# Mutating a minibinder against a clostridial aldolase

The target was 2-dehydro-3-deoxyphosphogluconate aldolase/4-hydroxy-2-oxoglutarate aldolase from Clostridia, or possibly one domain of it.

Target sequence: MAKIESHNTLEKILENGIIAISRGNYGDTLLRAVDAAARGGIKAVEITFEQNLAPEIAGEALDKLVRRFGTVLAVGAGTVLTLEQLSIAAQAGAKYIVSPNSDCYIIKETKRRGLISIPGAMTPTEITAAHAAGADIVKLFPAGALGVEYFKAIKAPLRHIPVAAVGGVTPENLLLFKKAGACAYGISTGIFNATAIKSEDYERVRLLAREYVRLAAQQD

Starting minibinder, 67 residues: PRPGETPEERKDRLSWLRFLEKYREFLEEELEQKLKKNAGNPEKRAYFQQHYDDEFETVDELIEKAQ

Backbone model:
Amino acid sequence: MAKIESHNTLEKILENGIIAISRGNYGDTLLRAVDAAARGGIKAVEITFEQNLAPEIAGEALDKLVRRFGTVLAVGAGTVLTLEQLSIAAQAGAKYIVSPNSDCYIIKETKRRGLISIPGAMTPTEITAAHAAGADIVKLFPAGALGVEYFKAIKAPLRHIPVAAVGGVTPENLLLFKKAGACAYGISTGIFNATAIKSEDYERVRLLAREYVRLAAQQD
Amino acid sequence: PRPGETPEERKDRLSWLRFLEKYREFLEEELEQKLKKNAGNPEKRAYFQQHYDDEFETVDELIEKAQ
């Protein structure tokens, strides 16, 4: 059961490879923004922990998202740095766990719970250690700042390790990361645009989501 | 420019307008290809035309708001 559910979650994440990341929005607009992103074709959403807030705030938001979208979206938690945050996310029904770093305790406990693990890394040593600890996908973060040529160089000797591009991925560089071997792309304000959320312009969120999904499906 | 609009807000609005204009162009090209592929099927041509016209209407409304 746990291996079948993990496979289904991973399949949803990789369907178009877009992980839509919402940072710091736990209020009434979150569900509407996620609905709009889903109407644009998003199959995976990540809700981040704000480290200066009680983790139960993100946990409650995750629970609401899982109840509403859990059968059609892969719902995950991001910026998970502690076992407490991991436990809260798992109890809320999150199916995958994302972190900016590669902490073997977090990776191994994520896998022990039957969840998908997506830890962050910058270097071959970090990537291979995360993979050896059980990570399903390693996120290269911050991908935009490191650059497409860096991503390509990293992937050349590590083709057996699935790597996502996260941080600074844009419509202009997504296809370059895809060609360089990225299996997935984490997109935050490119989909959950700050102006659109503030003004409750959910059609803007839908169209932005559709554009990223379209680009991810595109063959050069 | 708009009254009371900051430089940052103007940059966002113009970027959004440029996105919408490119997206509309893409929709036009995509519809043209679907109509060509279905040249012998009036029912499918009408189906695609209607669905793209609905999206054109949405995009045109957003363009008007962003101008």

All structures were modeled, and every verdict on binding is a prediction drawn from those models rather than a measurement.

The site was largely helical, with the target's Leu207 and Leu208 forming a hydrophobic patch among charged residues. From the binder's first helix, Trp16 and Phe19 covered both leucines, Tyr23 lay against Leu207 and Arg210, and Phe26 rested on Arg214. Three binder acids formed salt bridges: Asp12 with Arg204, Glu30 with Arg210, and Glu55, on the second helix, with Arg206 and Arg210.

Each step was compared with the working design, the best design up to that point.

## Step 1: Glutamate in place of Lys44

Glutamate in place of the binder's Lys44 left predicted binding about the same. Neither side chain made steady contact with the target from this second-helix position, which probably explains why reversing the charge mattered little. The mutation was not kept.

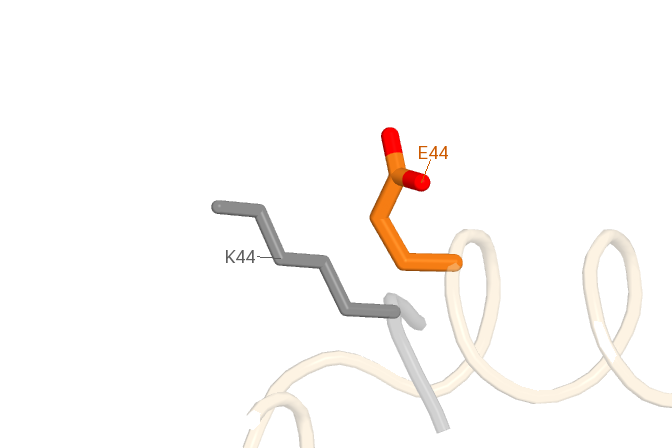
Position 44, with the old lysine in gray and the new glutamate in orange; target residues, blue in other close-ups, are too distant to appear. Each close-up shows one of several predicted models, with close polar atoms joined by dashes; the text follows the consensus of the predictions, so the two can differ.

## Step 2: Leucine in place of Phe19

With leucine in place of Phe19, the binder was predicted to bind far worse. Phenylalanine had lain across the target's Leu207, Leu208 and Glu211, whereas the variant could not be placed reliably. Leucine is also hydrophobic, so the ring's size and flat shape may have mattered. Phe19 stayed.

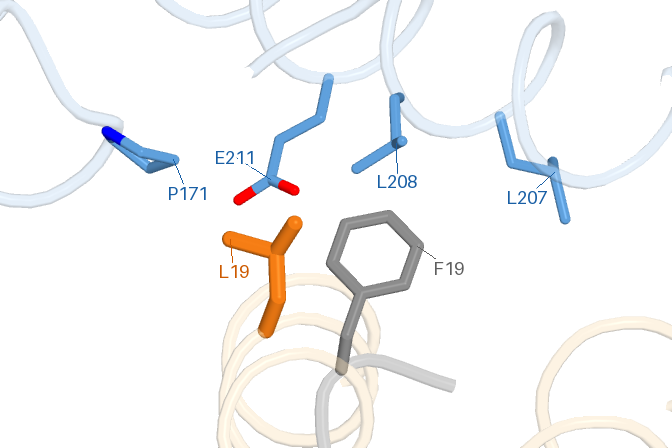
Leucine in place of Phe19, near the target's Pro171, Leu207, Leu208 and Glu211.

## Step 3: Tyrosine in place of Phe19

Tyrosine in place of Phe19 was computed to be unfavorable and was dropped. It preserved the ring, but its hydroxyl may have been costly to bury beside the target's leucines. With no dependable model of the new contacts, that remained an inference.

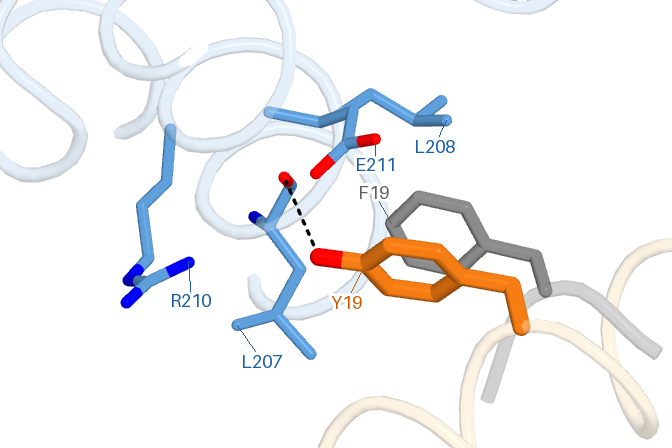
Tyrosine in place of Phe19, with the target's Leu207, Leu208, Arg210 and Glu211.

## Step 4: Tyrosine in place of Trp16

A binder carrying tyrosine in place of Trp16 was predicted to bind worse. Tryptophan had spanned the target's Arg204, Leu207 and Leu208, while the variant's position was uncertain. A single ring probably covered less of that surface. Trp16 was retained.

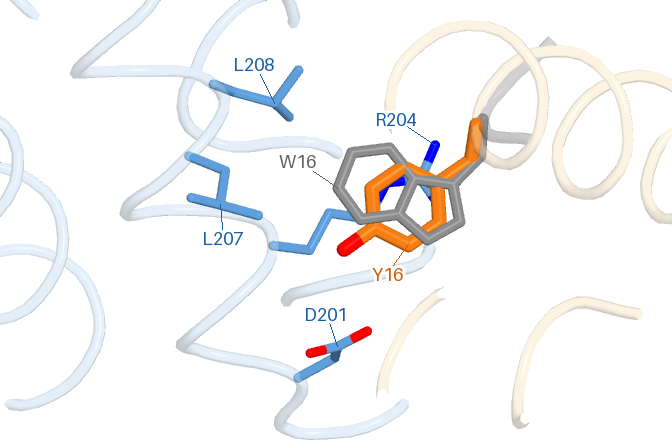
Tyrosine in place of Trp16, beside the target's Asp201, Arg204, Leu207 and Leu208.

## Step 5: Lysine in place of Trp16

Lysine in place of Trp16 was computed to be strongly unfavorable and was discarded. No trustworthy complex emerged, but lysine would have removed the aromatic cover from the target's leucines and brought a positive charge near Arg204.

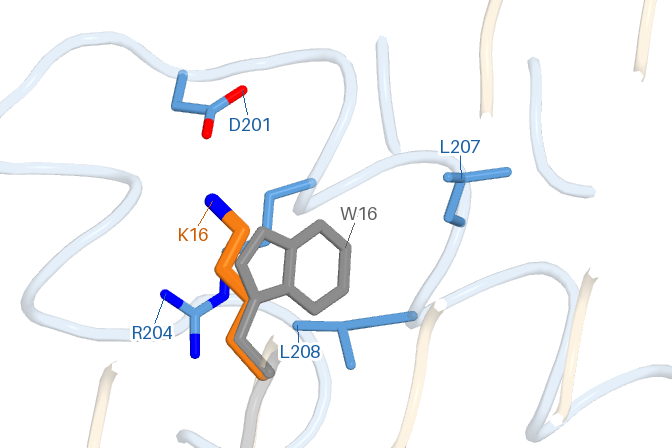
Lysine in place of Trp16, overlaid on the earlier pose with the target's Asp201, Arg204, Leu207 and Leu208.

## Step 6: Leucine in place of Asp12, tryptophan in place of Phe26, glutamine in place of Leu27

With leucine in place of Asp12, tryptophan in place of Phe26 and glutamine in place of Leu27, the binder was predicted to bind far worse. Asp12 had paired with the target's Arg204, Phe26 had leaned on Arg214, and Leu27 had grazed Arg210. The new contacts were unresolved. Losing the salt bridge was a plausible cause, but no single mutation could be blamed, and none was kept.

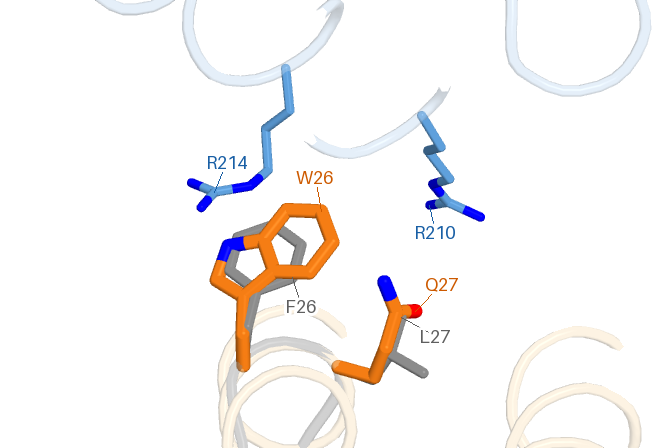
Tryptophan in place of Phe26 and glutamine in place of Leu27, overlaid on the earlier pose near the target's Arg210 and Arg214.

## Step 7: Methionine in place of Phe26, valine in place of Leu27, arginine in place of Glu55

Methionine in place of Phe26, valine in place of Leu27 and arginine in place of Glu55 were together computed to be highly unfavorable. The variant had no reliable placement. Arginine might have been repelled by Glu55's former partners, the target's Arg206 and Arg210, although the other mutations could also have contributed. The working design stood.

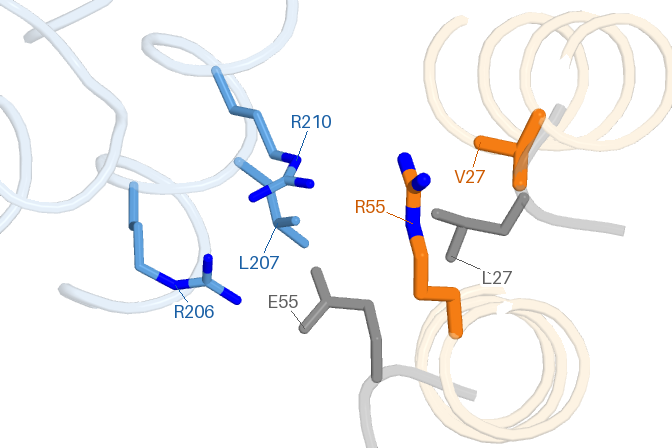
Arginine in place of Glu55 and valine in place of Leu27, with the target's Arg206, Leu207 and Arg210.

## Step 8: Valine in place of Glu55

Valine in place of Glu55, on its own, gave a design predicted to bind much worse. Its arrangement on the target was uncertain, but valine cannot form salt bridges, which suggested that those to Arg206 and Arg210 were important. Glu55 remained.

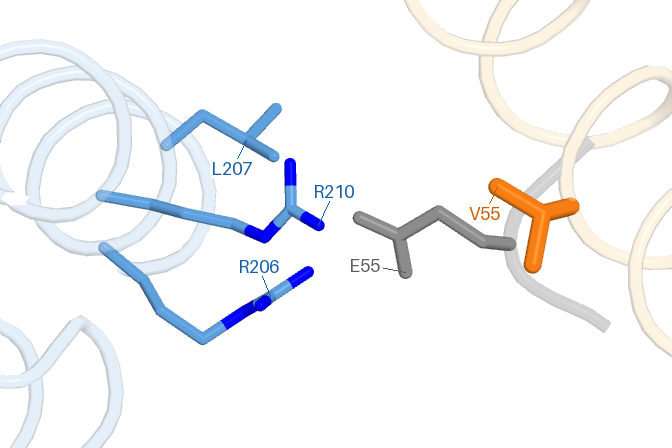
Valine in place of Glu55, near the target's Arg206, Leu207 and Arg210.

## Step 9: Threonine in place of Asp12

Threonine in place of Asp12 was computed to be very unfavorable and was rejected. The salt bridge to the target's Arg204 was no longer possible, and no convincing bound model resulted. A polar side chain without the negative charge seemed insufficient.

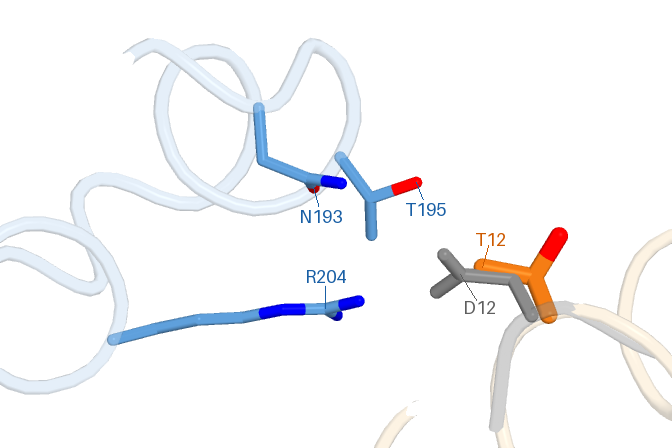
Threonine in place of Asp12, overlaid on the earlier pose with the target's Asn193, Thr195 and Arg204.

## Step 10: Threonine in place of Trp16

With threonine in place of Trp16, the design was predicted to bind far worse. Its contacts could not be established, but so short a side chain was unlikely to span the target's Arg204 and both leucines. Tyrosine had been the least damaging replacement, consistent with a need for broad aromatic surface. Trp16 stayed.

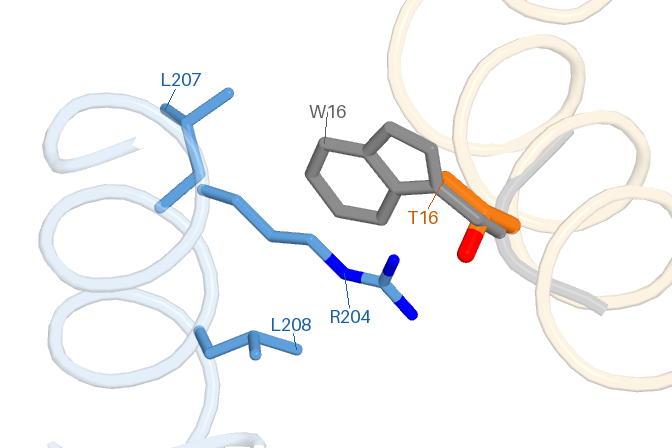
Threonine in place of Trp16, overlaid on the earlier pose beside the target's Arg204, Leu207 and Leu208.

## Step 11: Glutamate in place of Lys65

Glutamate in place of Lys65 was computed to be strongly unfavorable. Lys65 had no steady target partner and the variant could not be positioned with confidence, so the contacts did not explain the result. The starting sequence remained the working design.

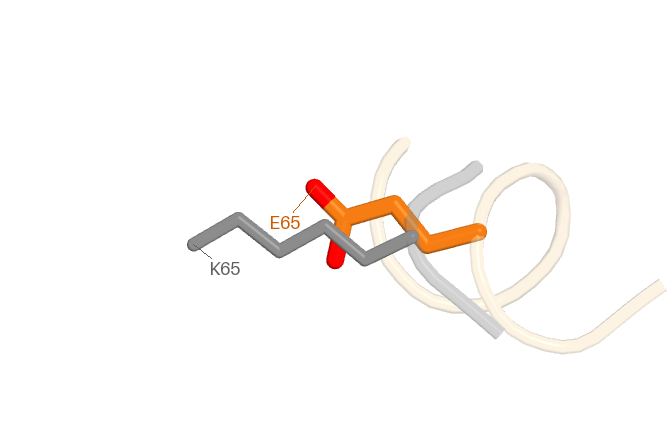
Glutamate in place of Lys65, with no target residue near enough to draw.

## Step 12: Histidine in place of Phe26, serine in place of Thr58, glutamine in place of Leu62

With histidine in place of Phe26, serine in place of Thr58 and glutamine in place of Leu62, the binder was predicted to bind better and became the working design.

His26 still lay against the target's Arg214 and added a hydrogen bond to it. Thr58 and Leu62 had only brushed the target, whereas Ser58 hydrogen-bonded to Glu203, and Gln62 hydrogen-bonded to Asp201 while resting on Glu203. Polar groups appeared to suit this charged rim, though no mutation could be credited alone.

Elsewhere, the binder's Tyr23 gained contact with Glu211, and its Val59 with Leu207. Lys65 formed a salt bridge with the target's Asp201, hinting at why an acid at position 65 had fared poorly.

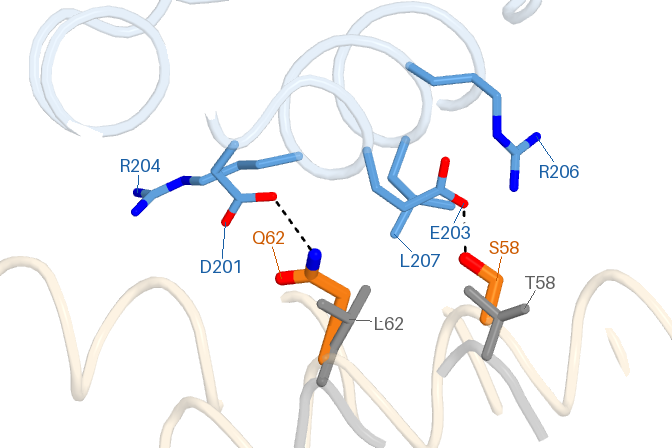
Glutamine in place of Leu62 and serine in place of Thr58, with the target's Asp201, Glu203, Arg204, Arg206 and Leu207.

## Step 13: Methionine in place of Leu27

Methionine in place of Leu27 was computed to be favorable and was carried forward. Leucine had scarcely reached the target's Arg210, while methionine settled against Arg214, as did the binder's Glu30. A longer, unbranched side chain may have fitted better along the arginine.

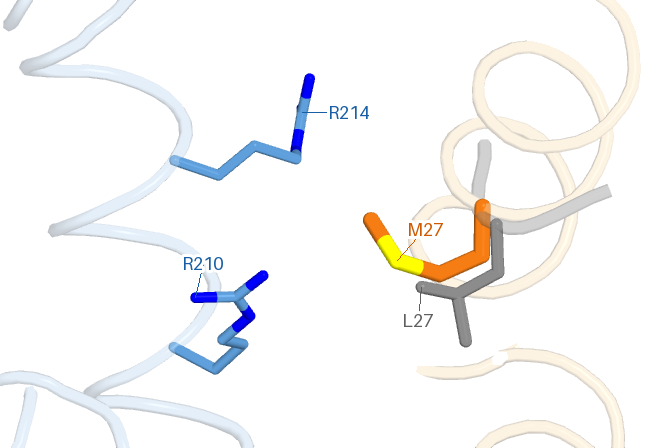
Methionine in place of Leu27, near the target's Arg210 and Arg214.

## Step 14: Glutamate in place of Lys44

In the updated working design, glutamate in place of Lys44 was computed to be essentially neutral. The position still lacked a steady target contact with either residue, and lysine was retained.

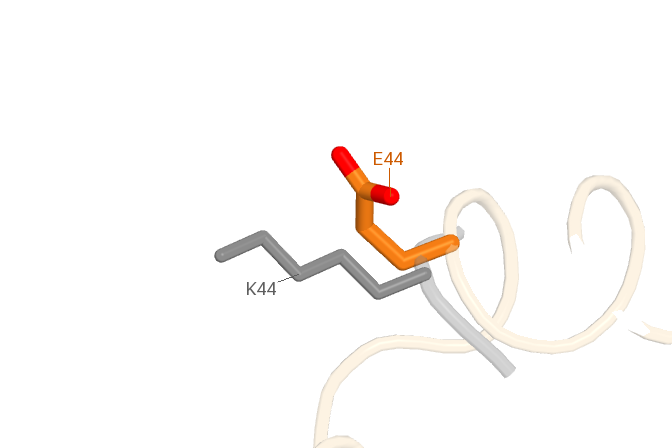
Glutamate in place of Lys44, with no target residue close enough to show.

## Step 15: Isoleucine in place of Tyr23

Isoleucine in place of Tyr23 gave a binder predicted to bind better, and it was kept. Isoleucine maintained contact with the target's Leu207 and Glu211 but gave up Arg210. That arginine now met the binder's Met27 and formed a salt bridge with Glu30, as in the starting design, while Trp16 lost contact with Leu207. Removing the bulky ring may have freed Arg210 for these partners.

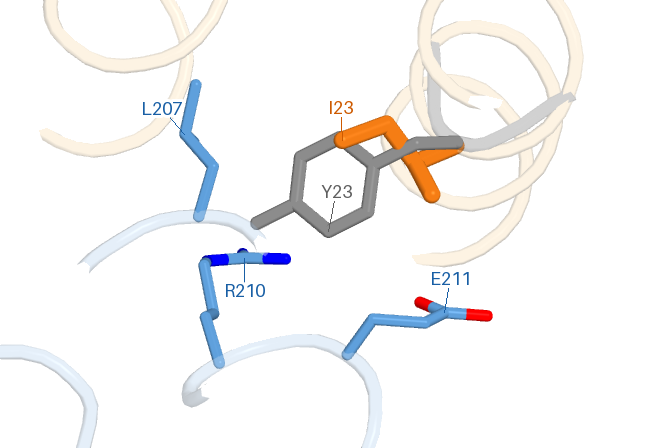
Isoleucine in place of Tyr23, with the target's Leu207, Arg210 and Glu211.

## The resulting design

The best design carried Ile23, His26, Met27, Ser58 and Gln62. It was predicted to bind far better than the start, with a confidently modeled interface.

Final sequence: PRPGETPEERKDRLSWLRFLEKIREHMEEELEQKLKKNAGNPEKRAYFQQHYDDEFESVDEQIEKAQ

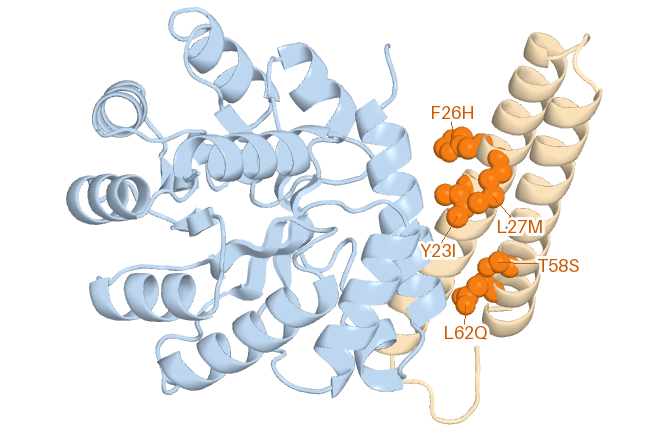
The final complex, with the target in pale blue, the binder in pale orange and the mutated side chains as orange spheres.

## What this target wants

The predictions favored hydrophobic cover for the target's two leucines: tryptophan at binder position 16 and phenylalanine at 19 over Leu208, with aliphatic Ile23 and Val59 on Leu207. Around that core, they favored acids facing the target's arginines, especially Asp12 for Arg204 and Glu55 for Arg206 and Arg210. Glu30 also bridged Arg210 and Arg214, and flexible Met27 lay along Arg210.

At the rim, the favored design offered polar partners: His26 for the target's Glu211 and Arg214, Ser58 for Glu203, and Gln62 and Lys65 for Asp201. The three mutations among these were tested only together.

The predictions argued against shrinking Trp16, removing or hydroxylating the ring of Phe19, neutralizing Asp12 or Glu55, and reversing the charge of Lys65.